# Editing a minibinder against UPF0102 protein LUCI_0840

The target is UPF0102 protein LUCI_0840, from Bacillota.

Target sequence: MNRSALGDVGEAAAAQFLSDAGYRILQRKYRTKTGEIDIIALDKRVLVFIEVKARRSTRYGTPSEAVDYYKQRKIINTALCYLNQTHNPQAEIRFDVVEVYLDPFNKGKCNHIINAFGD

Starting binder: MSRRRYSPTPAMAEQLRALGIDPESYSPSLLSAVLRNAKQRGPRPGRTVEDEAVEILREAAAQV

Here is the predicted structure of the unmutated complex.
Amino acid sequence: MNRSALGDVGEAAAAQFLSDAGYRILQRKYRTKTGEIDIIALDKRVLVFIEVKARRSTRYGTPSEAVDYYKQRKIINTALCYLNQTHNPQAEIRFDVVEVYLDPFNKGKCNHIINAFGD
Amino acid sequence: MSRRRYSPTPAMAEQLRALGIDPESYSPSLLSAVLRNAKQRGPRPGRTVEDEAVEILREAAAQV
Repeated sequence: MNRSALGDVGEAAAAQFLSDAGYRILQRKYRTKTGEIDIIALDKRVLVFIEVKARRSTRYGTPSEAVDYYKQRKIINTALCYLNQTHNPQAEIRFDVVEVYLDPFNKGKCNHIINAFGD
Repeated sequence: MSRRRYSPTPAMAEQLRALGIDPESYSPSLLSAVLRNAKQRGPRPGRTVEDEAVEILREAAAQV
């Protein structure tokens, strides 16, 4: 399984996890010329932009990595484009990370980090 | 202070209007995210965090 396939499986797992938690999935793989957002979802009235980090880690104790400054900026720019394109710049927003740990035999286990950056 | 709402400063609002961007069109949560990101990098010499935040908004507007 290459990196693209791992990311797709992880994204699907994250989308299912969020849906089970009561989020409404609005769009996946939203792309602009300079960036992309893995999942856009609605948590009640909050528009949530989600970065998915998928891994096949079997290594105990591997620490999660924060979204670096440049990735954060790309996600923020892409979210701004989405808000402008959908004519919804007044939306209350949030930026989350979902870490997905994929087991060869089971669905991915998700760690949802709410307000991972922004505020 | 328990207030989490962020509004553009008068200077930031003026810069946004000059770019054709209504400074009150964006939610406080979005403005806060933009400003935090600008602050995390640190402003270039002779610029403020607000100047960098406006640059982020300008760049996004130019793509649309």

All structures and binding effects here are model predictions, so experiments might show something different.

## Serine 27 to aspartate, serine 29 to arginine, asparagine 37 to arginine, arginine 44 to proline

In the starting binder, our first parent, Ser27 and Ser29 hydrogen-bond to the target's backbone, Asn37 touches target Tyr69, Arg73 and Ile76, and Arg44 has no steady partner. Do these edits make a better binder?

Prediction: No, a far worse one. No reliable bound arrangement emerges, so contacts cannot explain why.

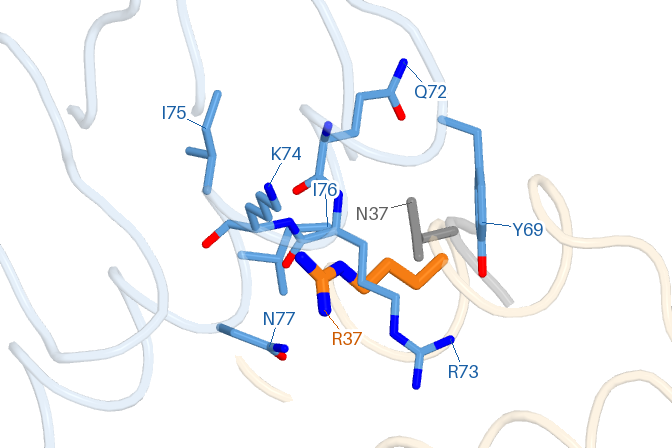
Asparagine 37 to arginine, overlaid on the parent's pose, with the old side chain gray, the new orange, and target residues including Arg73 blue. Dashes in these pictures mark polar contacts in a single prediction; the text follows the consensus of the predictions, so the two can differ.

## Glutamine 40 to glutamate

Gln40, in the binder's second helix, rests against target Tyr69. What's the verdict on an acid here?

Prediction: Neutral, with binding about unchanged. Glu40 only grazes target Gln72, suggesting the old contact is dispensable.

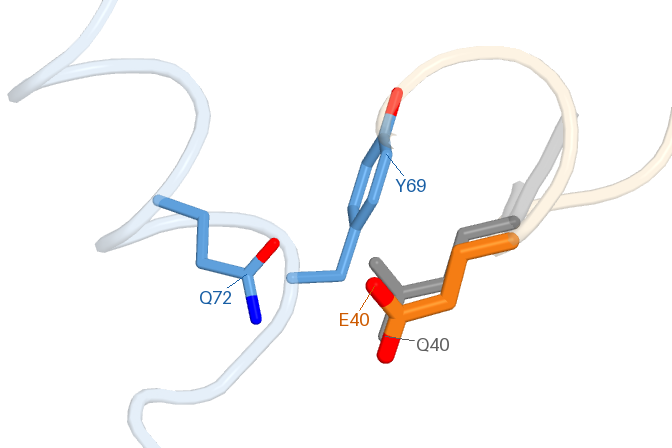
Glutamine 40 to glutamate, with target Tyr69 and Gln72.

## Arginine 41 to leucine

Binder Arg41 touches target Tyr69 and sits near target Arg73, another positive charge. Could leucine give a tighter hold?

Prediction: Yes, a far tighter hold, and this becomes the parent. Leu41 nestles against target Tyr69, Tyr70 and Arg73, while binder Asn37 gains hydrogen bonds. Nonpolar packing probably replaces charge repulsion.

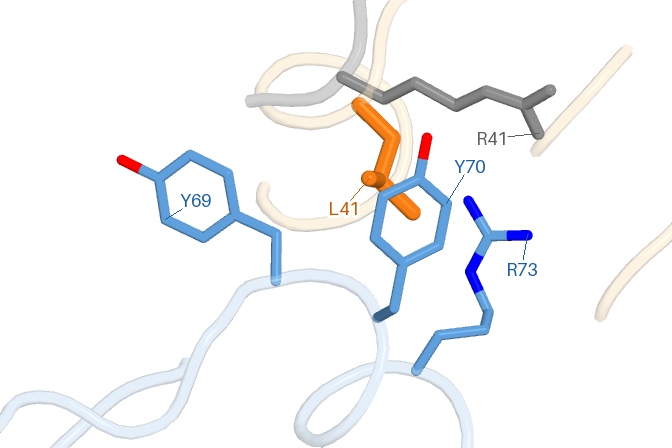
Arginine 41 to leucine, with target Tyr69, Tyr70 and Arg73.

## Alanine 38 to glutamine, leucine 41 to phenylalanine, isoleucine 56 to tryptophan

All three binder residues touch target Arg73, Ala38 only faintly. Would I regret ordering this design, binding-wise?

Prediction: Not really; binding is similar, and the parent stays. Gln38 and Trp56 hydrogen-bond to target Arg73 and Asn77 respectively, but Phe41 misses target Tyr70. Gains and losses may cancel.

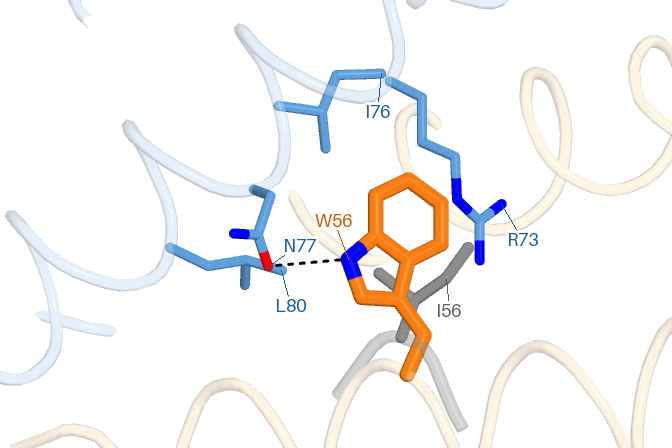
Isoleucine 56 to tryptophan, with target Arg73, Ile76, Asn77 and Leu80.

## Asparagine 37 to leucine

Binder Asn37 now hydrogen-bonds to target Arg73 and the Tyr69 backbone. Does leucine sacrifice binding strength?

Prediction: Yes, a great deal. Leu37 lies against the same patch, but its side chain cannot hydrogen-bond, which likely explains the loss.

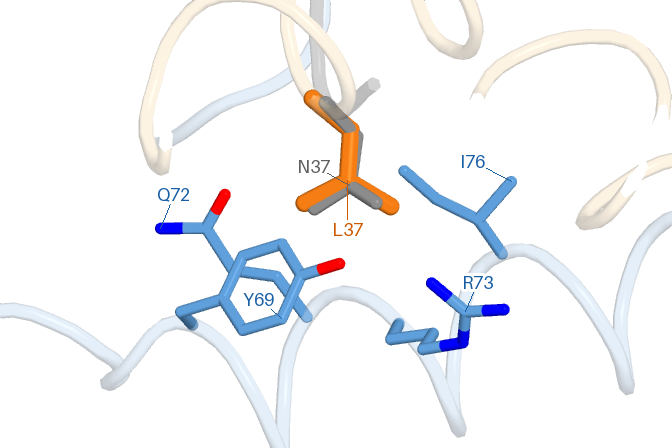
Asparagine 37 to leucine, with target Tyr69, Arg73 and Ile76.

## Serine 29 to arginine, asparagine 37 to leucine, glutamine 40 to arginine, leucine 41 to arginine

Binder Ser29 bonds to target Ile93's backbone, while the other three meet target Tyr69. Is this a better binder?

Prediction: No, a much worse one. The hydrogen bonds from binder positions 29 and 37 vanish, and positive charge returns beside target Arg73. Each could contribute.

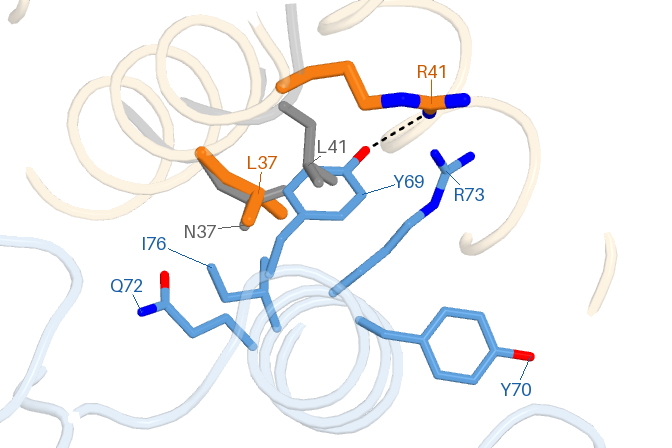
Asparagine 37 to leucine and leucine 41 to arginine, with target Tyr69 and Arg73.

## Serine 27 to tryptophan, serine 32 to glutamine, glutamine 40 to tryptophan

The binder's serines bond to the target backbone at Ala91 and Gly118 respectively, and Gln40 touches target Tyr69. What's the verdict on enlarging all three?

Prediction: Neutral; binding hardly changes. The binder shifts, with Trp27 against target Leu83 and Gln32 bonding to target Asp119. New contacts may offset lost ones.

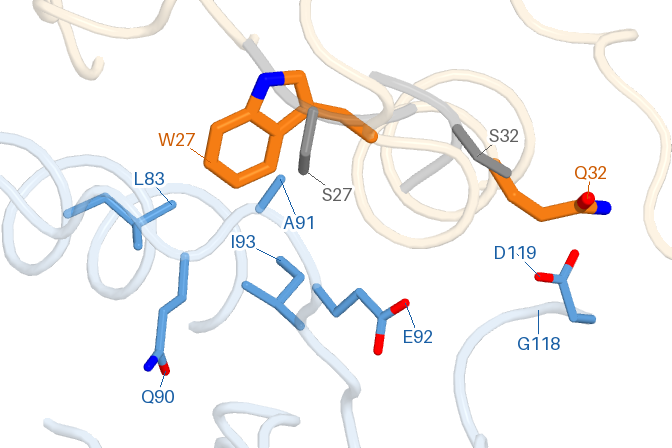
Serine 27 to tryptophan and serine 32 to glutamine, with target Leu83, Ala91 and Asp119.

## Serine 2 to proline, serine 25 to glutamate, asparagine 37 to histidine

Binder Ser2 has no steady partner, Ser25 pairs backbones with target Gln90, and Asn37 bonds to target Tyr69 and Arg73. Could these edits tighten the hold?

Prediction: No, it is far looser. His37 keeps the packing without asparagine's hydrogen bonds, a plausible cause that this design does not isolate.

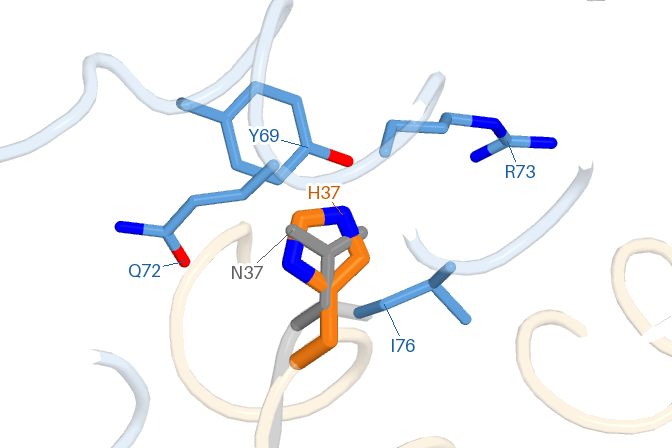
Asparagine 37 to histidine, with target Tyr69, Arg73 and Ile76.

## Serine 27 to methionine

Ser27, in a binder loop, hydrogen-bonds to the target backbone at Pro89 and Ala91. Does methionine sacrifice strength?

Prediction: Yes, heavily. Met27 loses the Ala91 bond, and binder Ser29 lets go of target Ile93. The tryptophan design also lacks the Ala91 bond, so the effect on Ser29 may matter more.

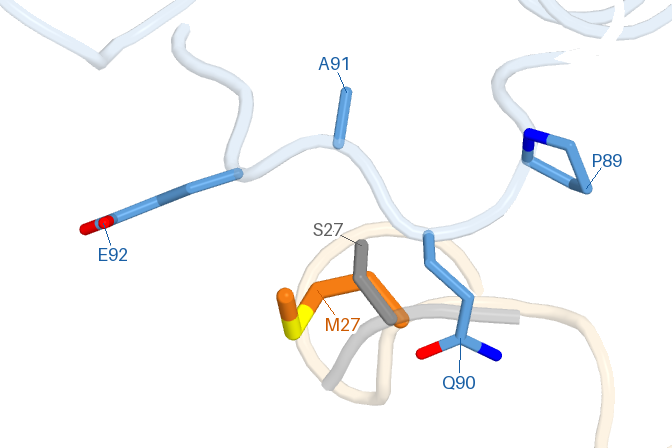
Serine 27 to methionine, with target Pro89 through Glu92.

## Leucine 30 to alanine, alanine 33 to valine, leucine 57 to phenylalanine

Binder Leu30 touches target Leu80, Leu83 and Ile93; Ala33 meets target Phe95 and Gly118; Leu57 meets target Leu80. Would I regret ordering these edits?

Prediction: No, binding improves, and this becomes the parent. Ala30 keeps target Ile93, Val33 spans target Ile76 and Phe95, and Phe57 covers target Leu80. The redistributed bulk may fit this nonpolar surface better.

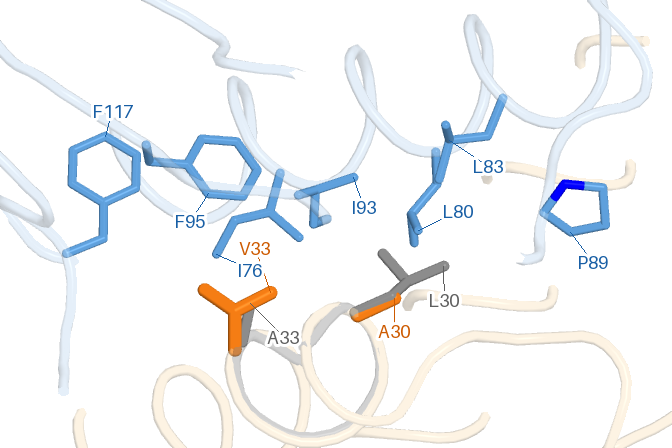
Alanine 33 to valine and leucine 30 to alanine, with target Ile76, Ile93 and Phe95.

## Valine 33 to leucine, arginine 36 to glutamate, asparagine 37 to aspartate, glutamine 40 to tyrosine

These second-helix binder residues stretch from target Phe95 to Tyr69, with Arg36 forming a salt bridge to target Asp119. Do the edits make a better binder?

Prediction: No, a far worse one. Asp37 pairs with target Arg73 but loses the bond to target Tyr69. Glu36 disengages, perhaps repelled by target Asp119.

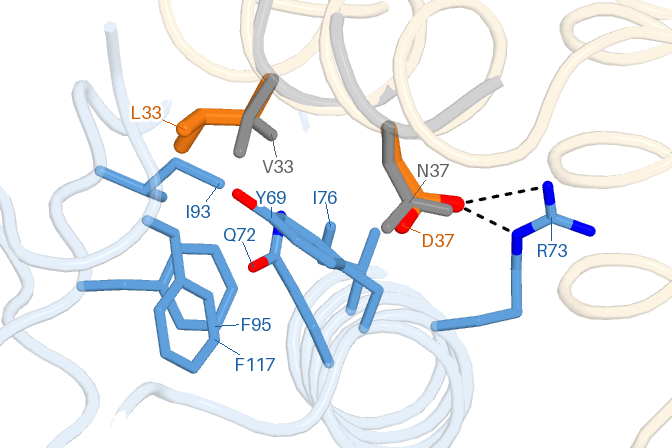
Asparagine 37 to aspartate and valine 33 to leucine, with target Arg73, Ile76 and Phe95.

## Serine 25 to tryptophan

Binder Ser25 touches target Pro89 and bonds through its backbone to target Gln90. What's the verdict on tryptophan?

Prediction: Neutral, with similar binding. Trp25 adds a hydrogen bond to target Asn84, but this loop side chain seems to matter little.

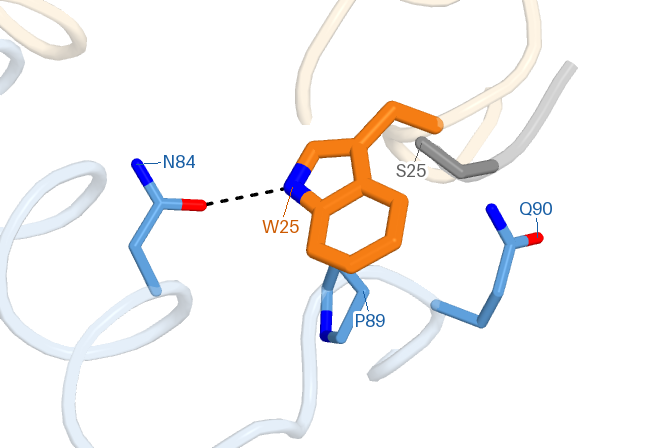
Serine 25 to tryptophan, with target Asn84, Pro89 and Gln90.

## Proline 8 to methionine, serine 25 to arginine, tyrosine 26 to leucine, leucine 31 to valine

Binder Pro8 and Leu31 lack steady target contacts. Ser25 and Tyr26 touch target Pro89, and Tyr26 also reaches target Leu80 and Asn84. Could these edits tighten the hold?

Prediction: Yes, it tightens, and this becomes the parent. Arg25 and Leu26 merely brush the target. Binder Asn37 regains a bond to target Arg73 that the previous parent lacks, but otherwise the contacts leave the gain unexplained.

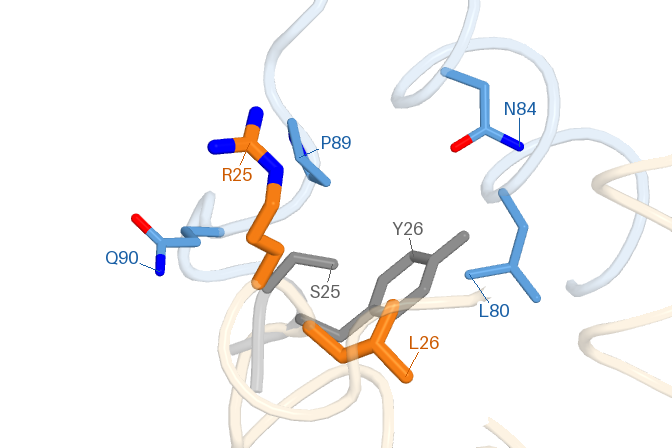
Tyrosine 26 to leucine and serine 25 to arginine, with target Leu80, Asn84, Pro89 and Gln90.

## Glutamine 40 to phenylalanine

Binder Gln40 now hydrogen-bonds to target Tyr69. Would I regret ordering phenylalanine?

Prediction: Not really; binding is about the same. Phe40 still leans on that tyrosine, so the bond appears optional.

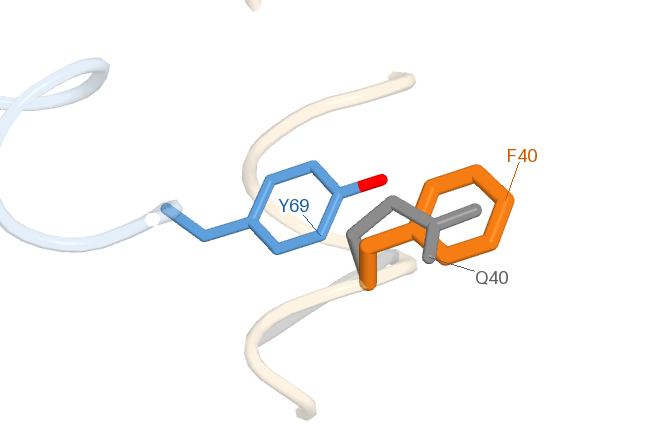
Glutamine 40 to phenylalanine, with target Tyr69.

## Arginine 3 to proline, serine 29 to arginine, arginine 44 to lysine, glutamine 63 to glutamate

Binder Arg3 and Arg44 make little or no contact. Ser29 bonds to target Ile93, and Gln63 to target Thr34 and Asn77. Do these edits sacrifice strength?

Prediction: Yes, binding weakens. Arg29 gains a salt bridge to target Asp119 and Glu63 bonds to target Lys33's backbone, apparently too little to replace the original hydrogen bonds.

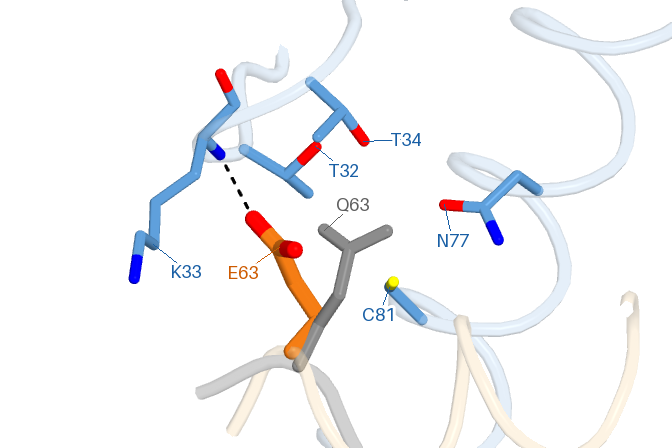
Glutamine 63 to glutamate, with target Lys33, Thr34 and Asn77.

## Alanine 30 to leucine, valine 33 to alanine, leucine 41 to arginine, glutamine 63 to glutamate

These binder residues touch, among others, target Ile93, Phe95, Tyr70 and Cys81 respectively. What's the verdict?

Prediction: Unfavourable, with far weaker binding. Ala33 loses target Ile76 and Phe95, and Arg41 keeps only target Tyr69. Undoing that packing probably outweighs Glu63's new bonds.

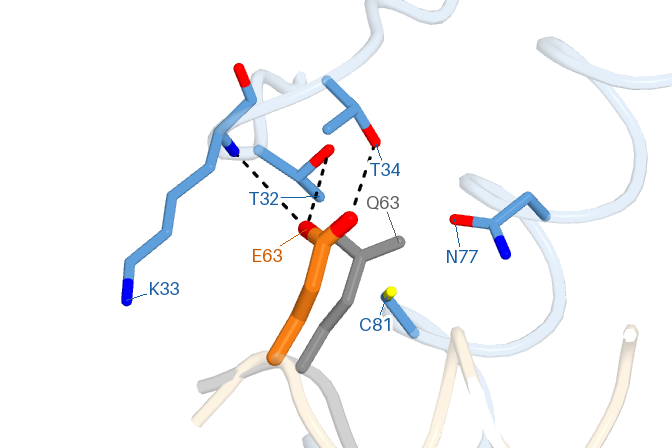
Glutamine 63 to glutamate, with target Thr32, Lys33, Thr34 and Cys81.

## Glutamate 59 to glutamine

Glu59, in the binder's third helix, grazes target Asn77. Could removing its charge tighten the hold?

Prediction: No, the hold stays similar. Gln59 is equally peripheral, which likely explains the indifference.

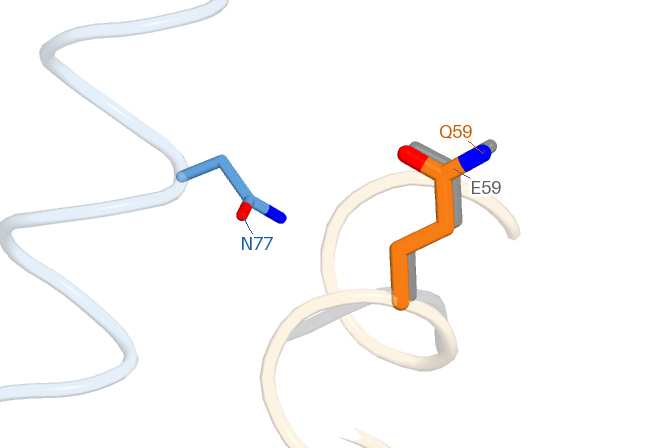
Glutamate 59 to glutamine, with target Asn77.

## Arginine 3 to glycine, serine 29 to alanine, arginine 36 to lysine, leucine 41 to histidine

Binder Arg3 brushes target Asn115, Ser29 bonds to target Ile93, Arg36 grips target Phe117 through Asp119, and Leu41 covers target Tyr69, Tyr70 and Arg73. Would I regret this order?

Prediction: Probably; binding gets much worse. Ala29 loses serine's bond, Lys36 holds only target Asp119, and His41 only target Tyr69. Binder Asn37 also loses its usual bonds, so the blame may be shared.

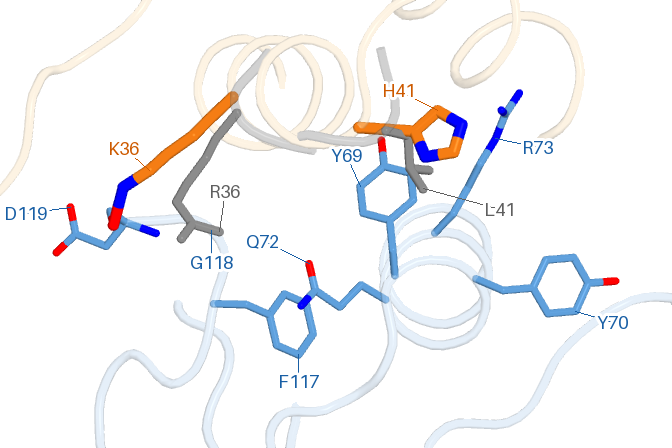
Arginine 36 to lysine and leucine 41 to histidine, with target Tyr69, Arg73 and Asp119.

## What this target wants from a binder

The best design carries Met8, Arg25, Leu26, Ala30, Val31, Val33, Leu41 and Phe57, and is predicted to bind far better than the start.

Final binder: MSRRRYSMTPAMAEQLRALGIDPERLSPSAVSVVLRNAKQLGPRPGRTVEDEAVEIFREAAAQV

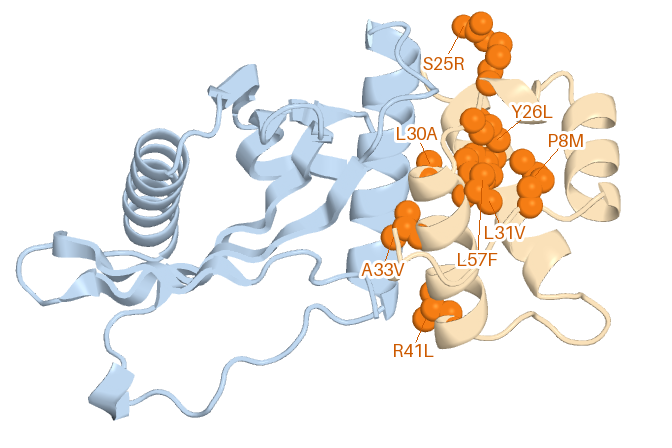
The final complex, target pale blue and binder pale orange, with changed side chains as orange spheres.

The predictions favor an interface built on the binder's second helix and the loop before it. Ser27 and Ser29 offer small polar groups to the target backbone, Arg36 pairs with the target's acidic end, and Asn37 bonds to target Tyr69 and Arg73. They also favor nonpolar packing: leucine at binder position 41, and Ala30, Val33 and Phe57 as a set against target Ile76, Leu80, Ile93 and Phe95.

Binder positions 25, 40 and 59 appear tolerant. The predictions argue against methionine at 27, arginine at 41, and replacing Asn37. Replacing Ser29 or Arg36 also looks risky, though that evidence comes only from combined edits.